Redesigning a minibinder against elongation factor Ts

The binder covered a largely helical surface of bacterial elongation factor Ts. One part offered an exposed phenylalanine flanked by acidic residues, and another mixed lysine and arginine side chains with a small nonpolar patch. The binder itself was a helical miniprotein of 94 residues. All structures and changes in binding were computed, and none was measured.

Target sequence: MIDKIKQLREQTGISIAECKKALEKTNGDMEKAMEALRERSRELVDKKAGAETKEGIIESYIHSNSKIGALVELNCQTDFVALNQDFRALAKDLAMQIAATEVENIDDLLAHPFIKDPSKTIQDLINESIAKLGENIKISKFVRFAI

Starting binder sequence: SKMLKELKKDIKKVEKAIKKAEKEPDDGVISEIMIVLDKYKKYMSPKSLKELKKIVKAVFKLRKMLDVDEYKKEWRKLSKAGLKLLKKVAKENE

Every mutation was made in the binder. Each mutant was built on, and compared with, the best design so far, called the reference, beginning with the starting sequence.

1. The first mutant combined E24Q, I35D and D38H. E24 had formed a salt bridge with target K21, I35 had grazed target Q77 and T78, and D38 had rested on target T78 and F80, near the like-charged D79. With these mutations, affinity was expected to decrease. D35 paired with target K48 and H38 kept the old packing, but the K21 bridge disappeared and binder M34 left target F80. Those losses may have outweighed the new pairing.

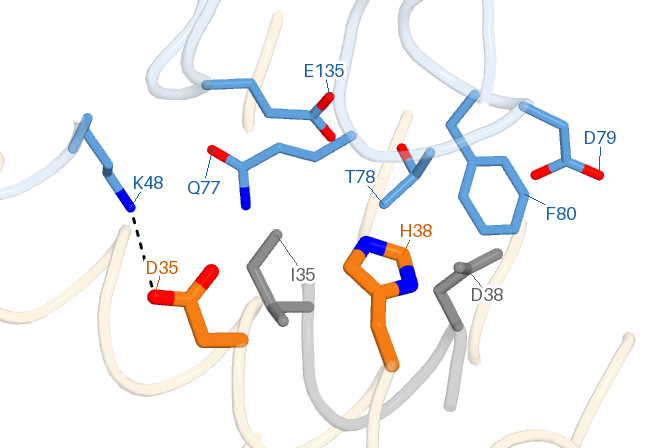
D38H and I35D near target K48, T78, D79 and F80, with old side chains gray, new ones orange and target residues blue. Each close-up shows one of several predicted models, with close polar atoms joined by dashes; a bond that most other predictions lack is treated as absent in the text.

2. M34T and K41L altered residues that lay against target F80, with K41 also bridging to target D79. The pair was predicted to weaken binding. T34 still reached F80, whereas L41 made no lasting contact. Leucine cannot supply a countercharge for aspartate, so the lost salt bridge was a likely contributor.

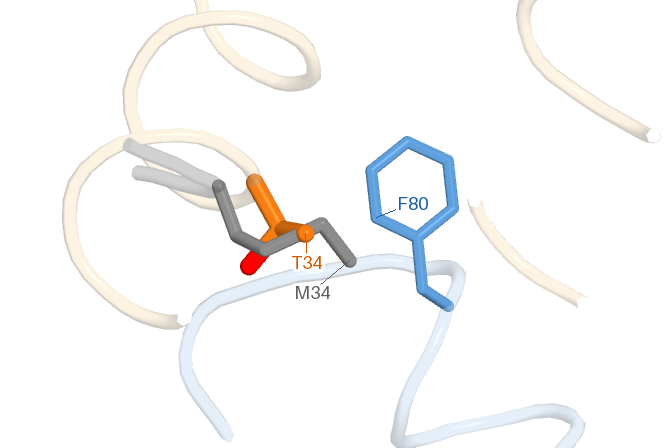
M34T beside target F80.

3. L66G removed a loop side chain that had leaned on target K6. In this mutant, the modelled association was stronger than in the reference, and L66G was carried forward. G66 only brushed the target, but new hydrogen bonds joined the backbone of binder L62 to target R9, and binder R63 to the backbone of target A131. Glycine's flexibility may have let the loop settle differently, offsetting losses that included the bridge to target K21.

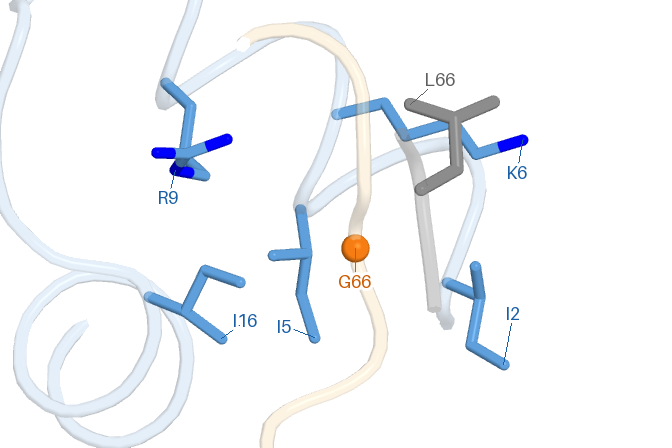
L66G among target I2, I5, K6, R9 and I16.

4. D27E and S31A changed helix 2, where D27 had paired with target R9 and S31 had hydrogen-bonded to the backbone of target G134. They left the binder's predicted hold far looser. E27 merely skimmed target S15, and A31 touched G134 but lacked a hydroxyl to bond with it. Binder L62 and Y71 also lost contacts with R9, suggesting that a wider network had been disturbed.

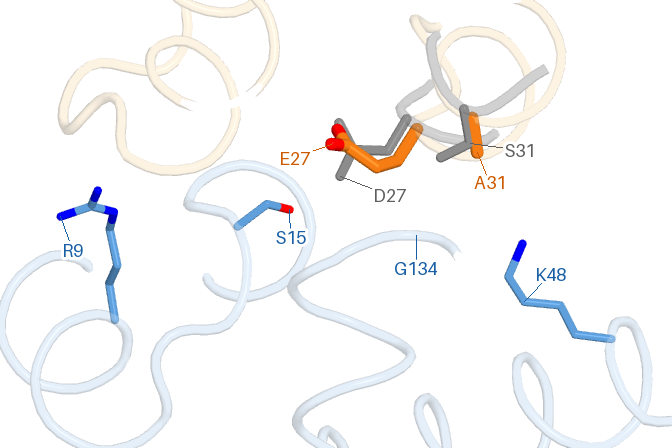
D27E and S31A with target R9, S15, K48 and G134.

5. V56I and F60L lay in helix 3. Both original residues had contacted target F80, and F60 had also covered target V81 and N84. On these substitutions, affinity was predicted to fall. I56 and L60 both met F80, but leucine no longer reached V81 or N84, probably because it offered less surface than the aromatic ring.

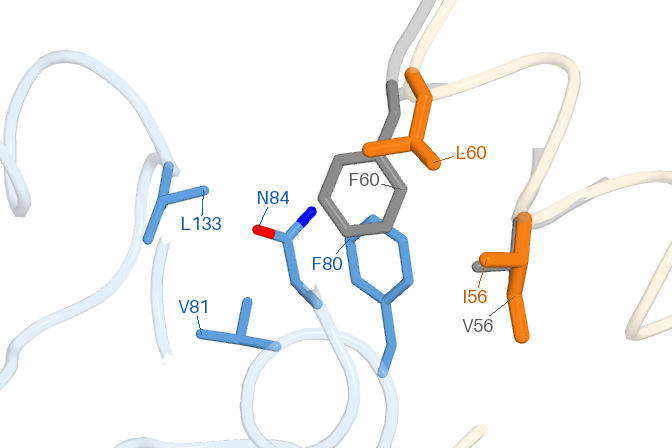
F60L and V56I near target F80, V81 and N84.

6. D38V replaced an aspartate that had sat against target T78 and F80 and hydrogen-bonded to the backbone of target D79, although close to the target's acidic E55. This single mutation greatly weakened computed binding. Valine preserved the packing but not the hydrogen bond, and binder F60 lost touch with target N84. Polar bonding here apparently mattered more than relief from charge repulsion.

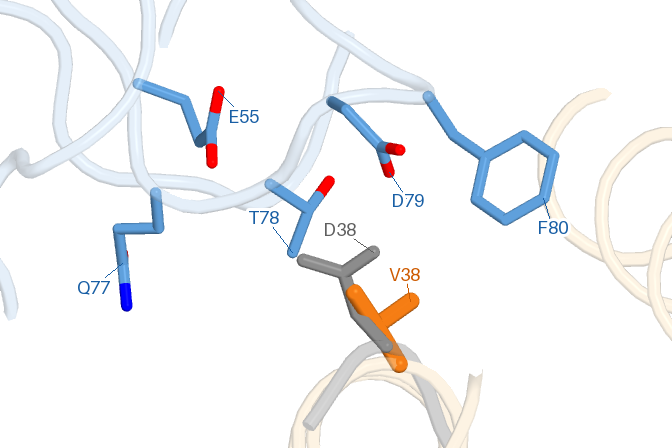
D38V beside target E55, T78, D79 and F80.

7. D38H changed the same aspartate, while G66L restored leucine where glycine had lightly touched target I2, I5, K6 and I16. In this mutant, predicted binding was stronger, and it became the reference. H38 fitted against target E55, T78, D79 and F80 and hydrogen-bonded to D79, while L66 made only glancing contact. The design now differed from the start by D38H alone, which tied the gain over the start to histidine. It probably offered polar bonding without a negative charge, a benefit that the accompanying mutations may have masked in mutant 1.

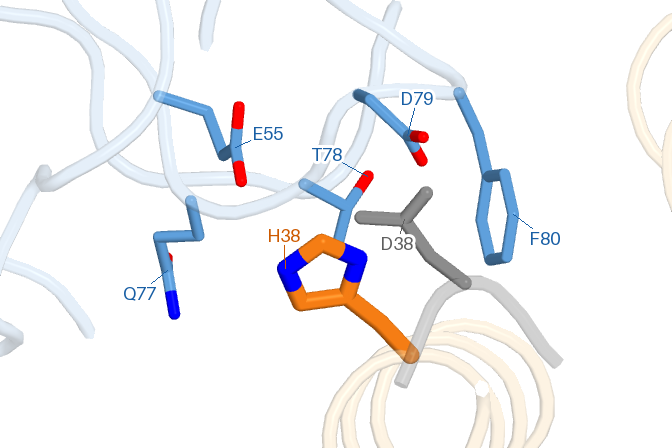
D38H among target E55, T78, D79 and F80.

8. K41Y, F60R and K64R came together. K41 and K64 had formed salt bridges with target D79 and D86, respectively, and F60 had covered target F80, V81 and N84. The mutations left the modelled grip much looser. Each new side chain made only marginal contact, and binder H38 lost its bond to D79. Even the charge-conserving R64 failed to keep its bridge. The cost probably reflected both lost ion pairs and lost aromatic packing.

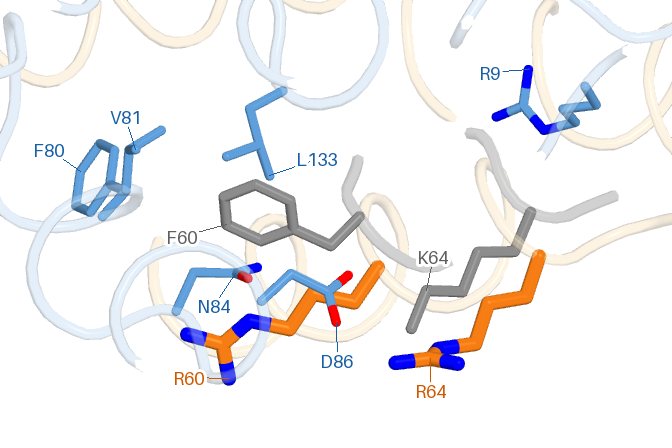
F60R and K64R near target F80, V81, N84 and D86.

9. The next mutant carried M34I, H38D and L66D. M34 had touched target F80, H38 had bonded to target D79, and L66 had grazed target K6 and I16. With this combination, affinity was expected to decline. I34 still met F80, and D66 formed salt bridges with target K6 and R9, but D38 put a negative charge beside D79 again. Giving up histidine plausibly cost more than the loop gained, though M34I may also have contributed.

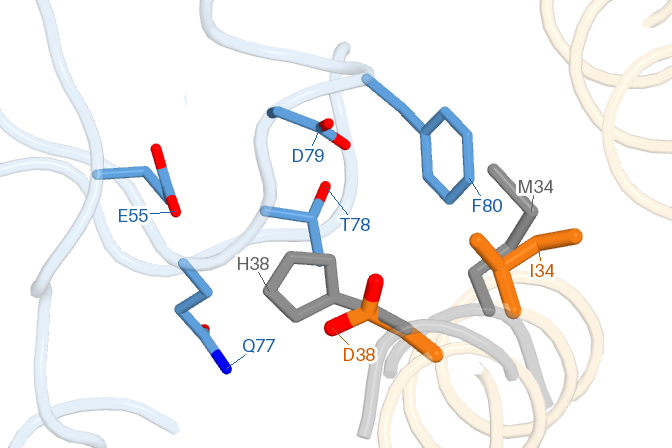
H38D and M34I with target E55, T78, D79 and F80.

10. S31H enlarged a residue that had nestled against target G134 and bonded to its backbone. The mutation weakened predicted binding. H31 kept those contacts and added target E135, yet binder H38 lost its packing and hydrogen bond with target D79. The bulkier ring may have shifted helix 2 enough to spoil a more valuable interaction farther along.

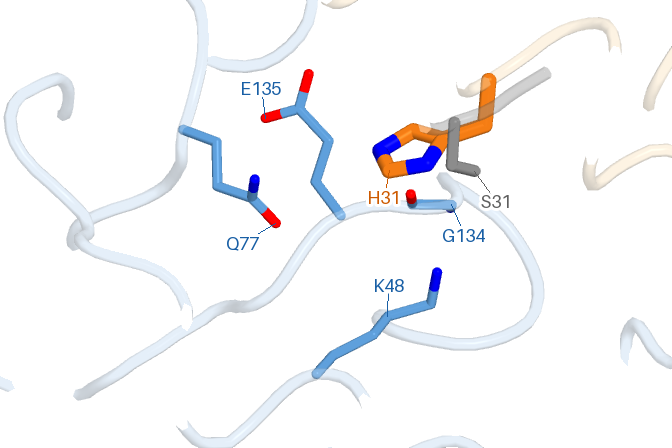
S31H beside target K48, Q77, G134 and E135.

11. G28D, M65L and L66D changed lightly engaged positions: G28 had no stable contact, M65 had brushed target I16, and L66 target K6 and I16. In this mutant, the computed association was stronger than in the reference, and all three mutations were kept. D28 lay against target L44 and paired with target K47 and K48. The L65 backbone bonded to target R9, and D66 bridged to K6 and R9. Matching basic patches with acidic side chains probably helped, although no mutation was tested alone.

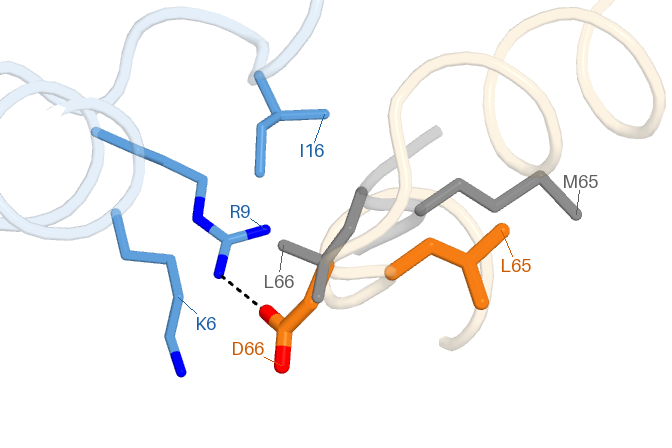
L66D and M65L near target K6, R9 and I16.

12. E24D shortened the salt-bridge partner of target K21, and L52M replaced a leucine touching target F80. Together they left the predicted hold tighter, and both entered the reference. D24 still paired with K21 and M52 still met F80, so the contacts did not explain the gain.

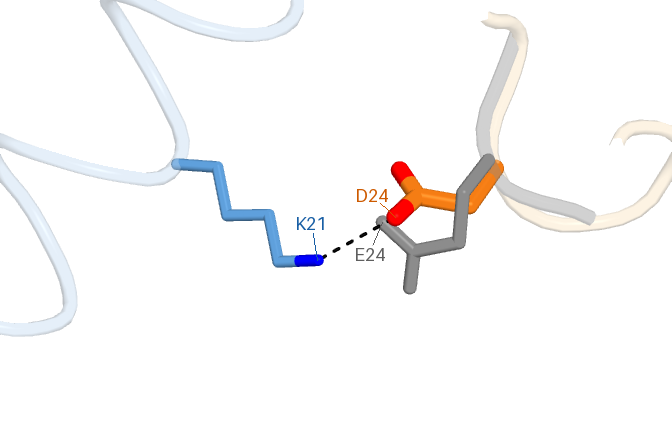
E24D beside target K21.

13. F60L and D66A replaced the ring covering target F80, V81 and N84 and the carboxylate paired with target K6 and R9. With both mutations, affinity was predicted to drop sharply. L60 only skimmed N84, A66 only skimmed target I16, and binder D26 lost a bridge to target R40. Loosening separate regions of the interface at once probably accounted for the size of the loss.

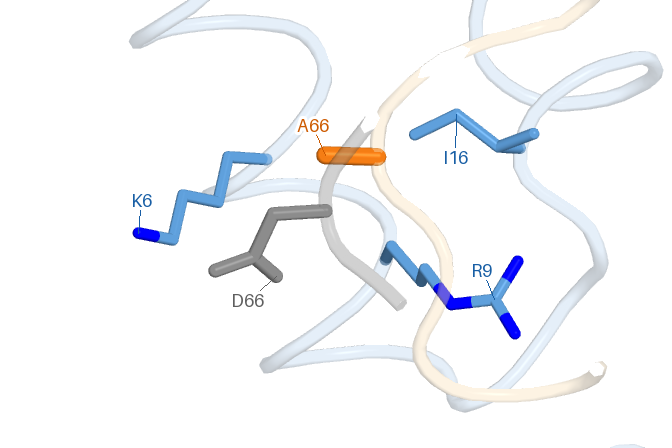
D66A with target K6, R9 and I16.

14. F60I replaced the same ring, while R63E reversed the charge of a residue hydrogen-bonded to the backbone of target L133 and, through its own backbone, to target R9. These mutations weakened modelled binding. I60 found no steady partner, E63 kept only the R9 bond, and binder D66 parted from target K6. New hydrogen bonds to target K21 and S15 apparently did not compensate.

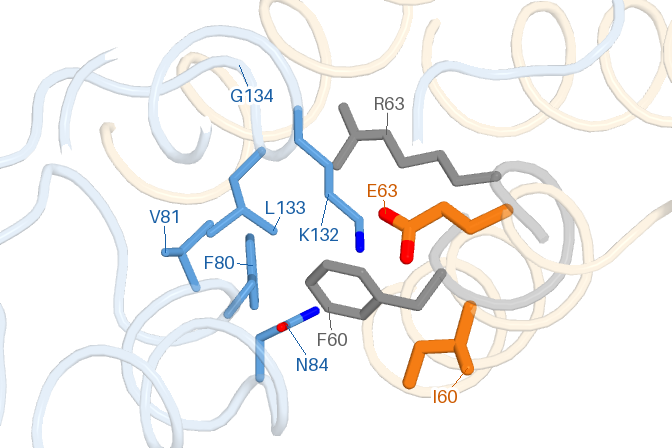
R63E and F60I near target F80, V81, N84 and L133.

15. D24E and M34Q changed the partner of target K21 and a methionine resting on target F80. In this mutant, binding was predicted to be weaker than in the reference. E24 kept the salt bridge, but Q34 left F80 to hydrogen-bond with target E135 and the backbone of target L133. Trading nonpolar contact for bonds that compete with water may have been unfavorable, though reversing E24D could also have mattered.

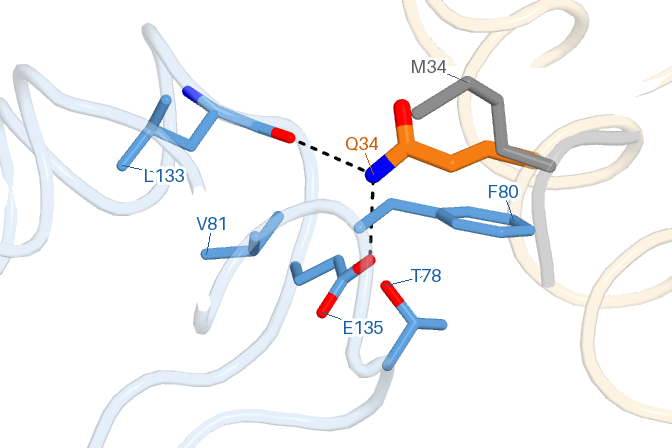
M34Q among target F80, L133 and E135.

The best design was mutant 12, predicted to bind far better than the start and modelled with a confident interface. It carried E24D, G28D, D38H, L52M, M65L and L66D.

Final binder sequence: SKMLKELKKDIKKVEKAIKKAEKDPDDDVISEIMIVLHKYKKYMSPKSLKEMKKIVKAVFKLRKLDDVDEYKKEWRKLSKAGLKLLKKVAKENE

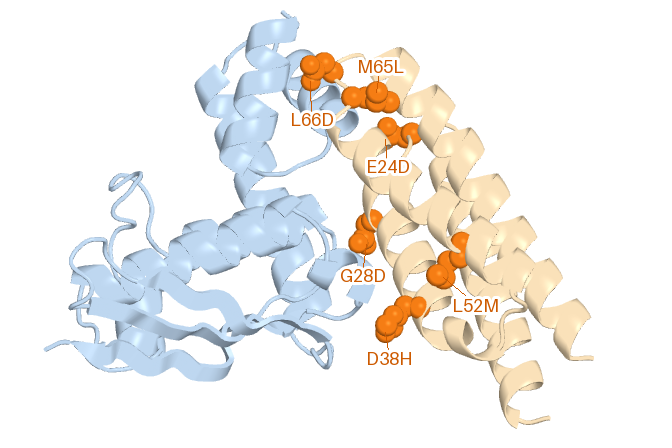
The final complex, with the target pale blue, the binder pale orange and side chains that differ from the start as orange spheres.

The predictions favored a nonpolar cradle for target F80, built from binder M34, M52, V56 and F60, with binder V68 and Y71 covering target I16 and A17. Every mutant lacking F60 fared worse, although each also carried other mutations. On the acidic rim around F80, the preferred binder residues were histidine at 38, able to hydrogen-bond without repulsion, and lysines at 41 and 64, facing target D79 and D86.

The target's basic patches were best matched by binder aspartates: D24 for target K21, D28 for target K47 and K48, and D66 for target K6 and R9. Beside target G134, the small, polar serine remained the choice at binder position 31. The predictions argued most directly against valine at binder position 38 and a bulky histidine at 31 and, from combined mutations, against stripping away salt bridges or placing polar side chains in the cradle.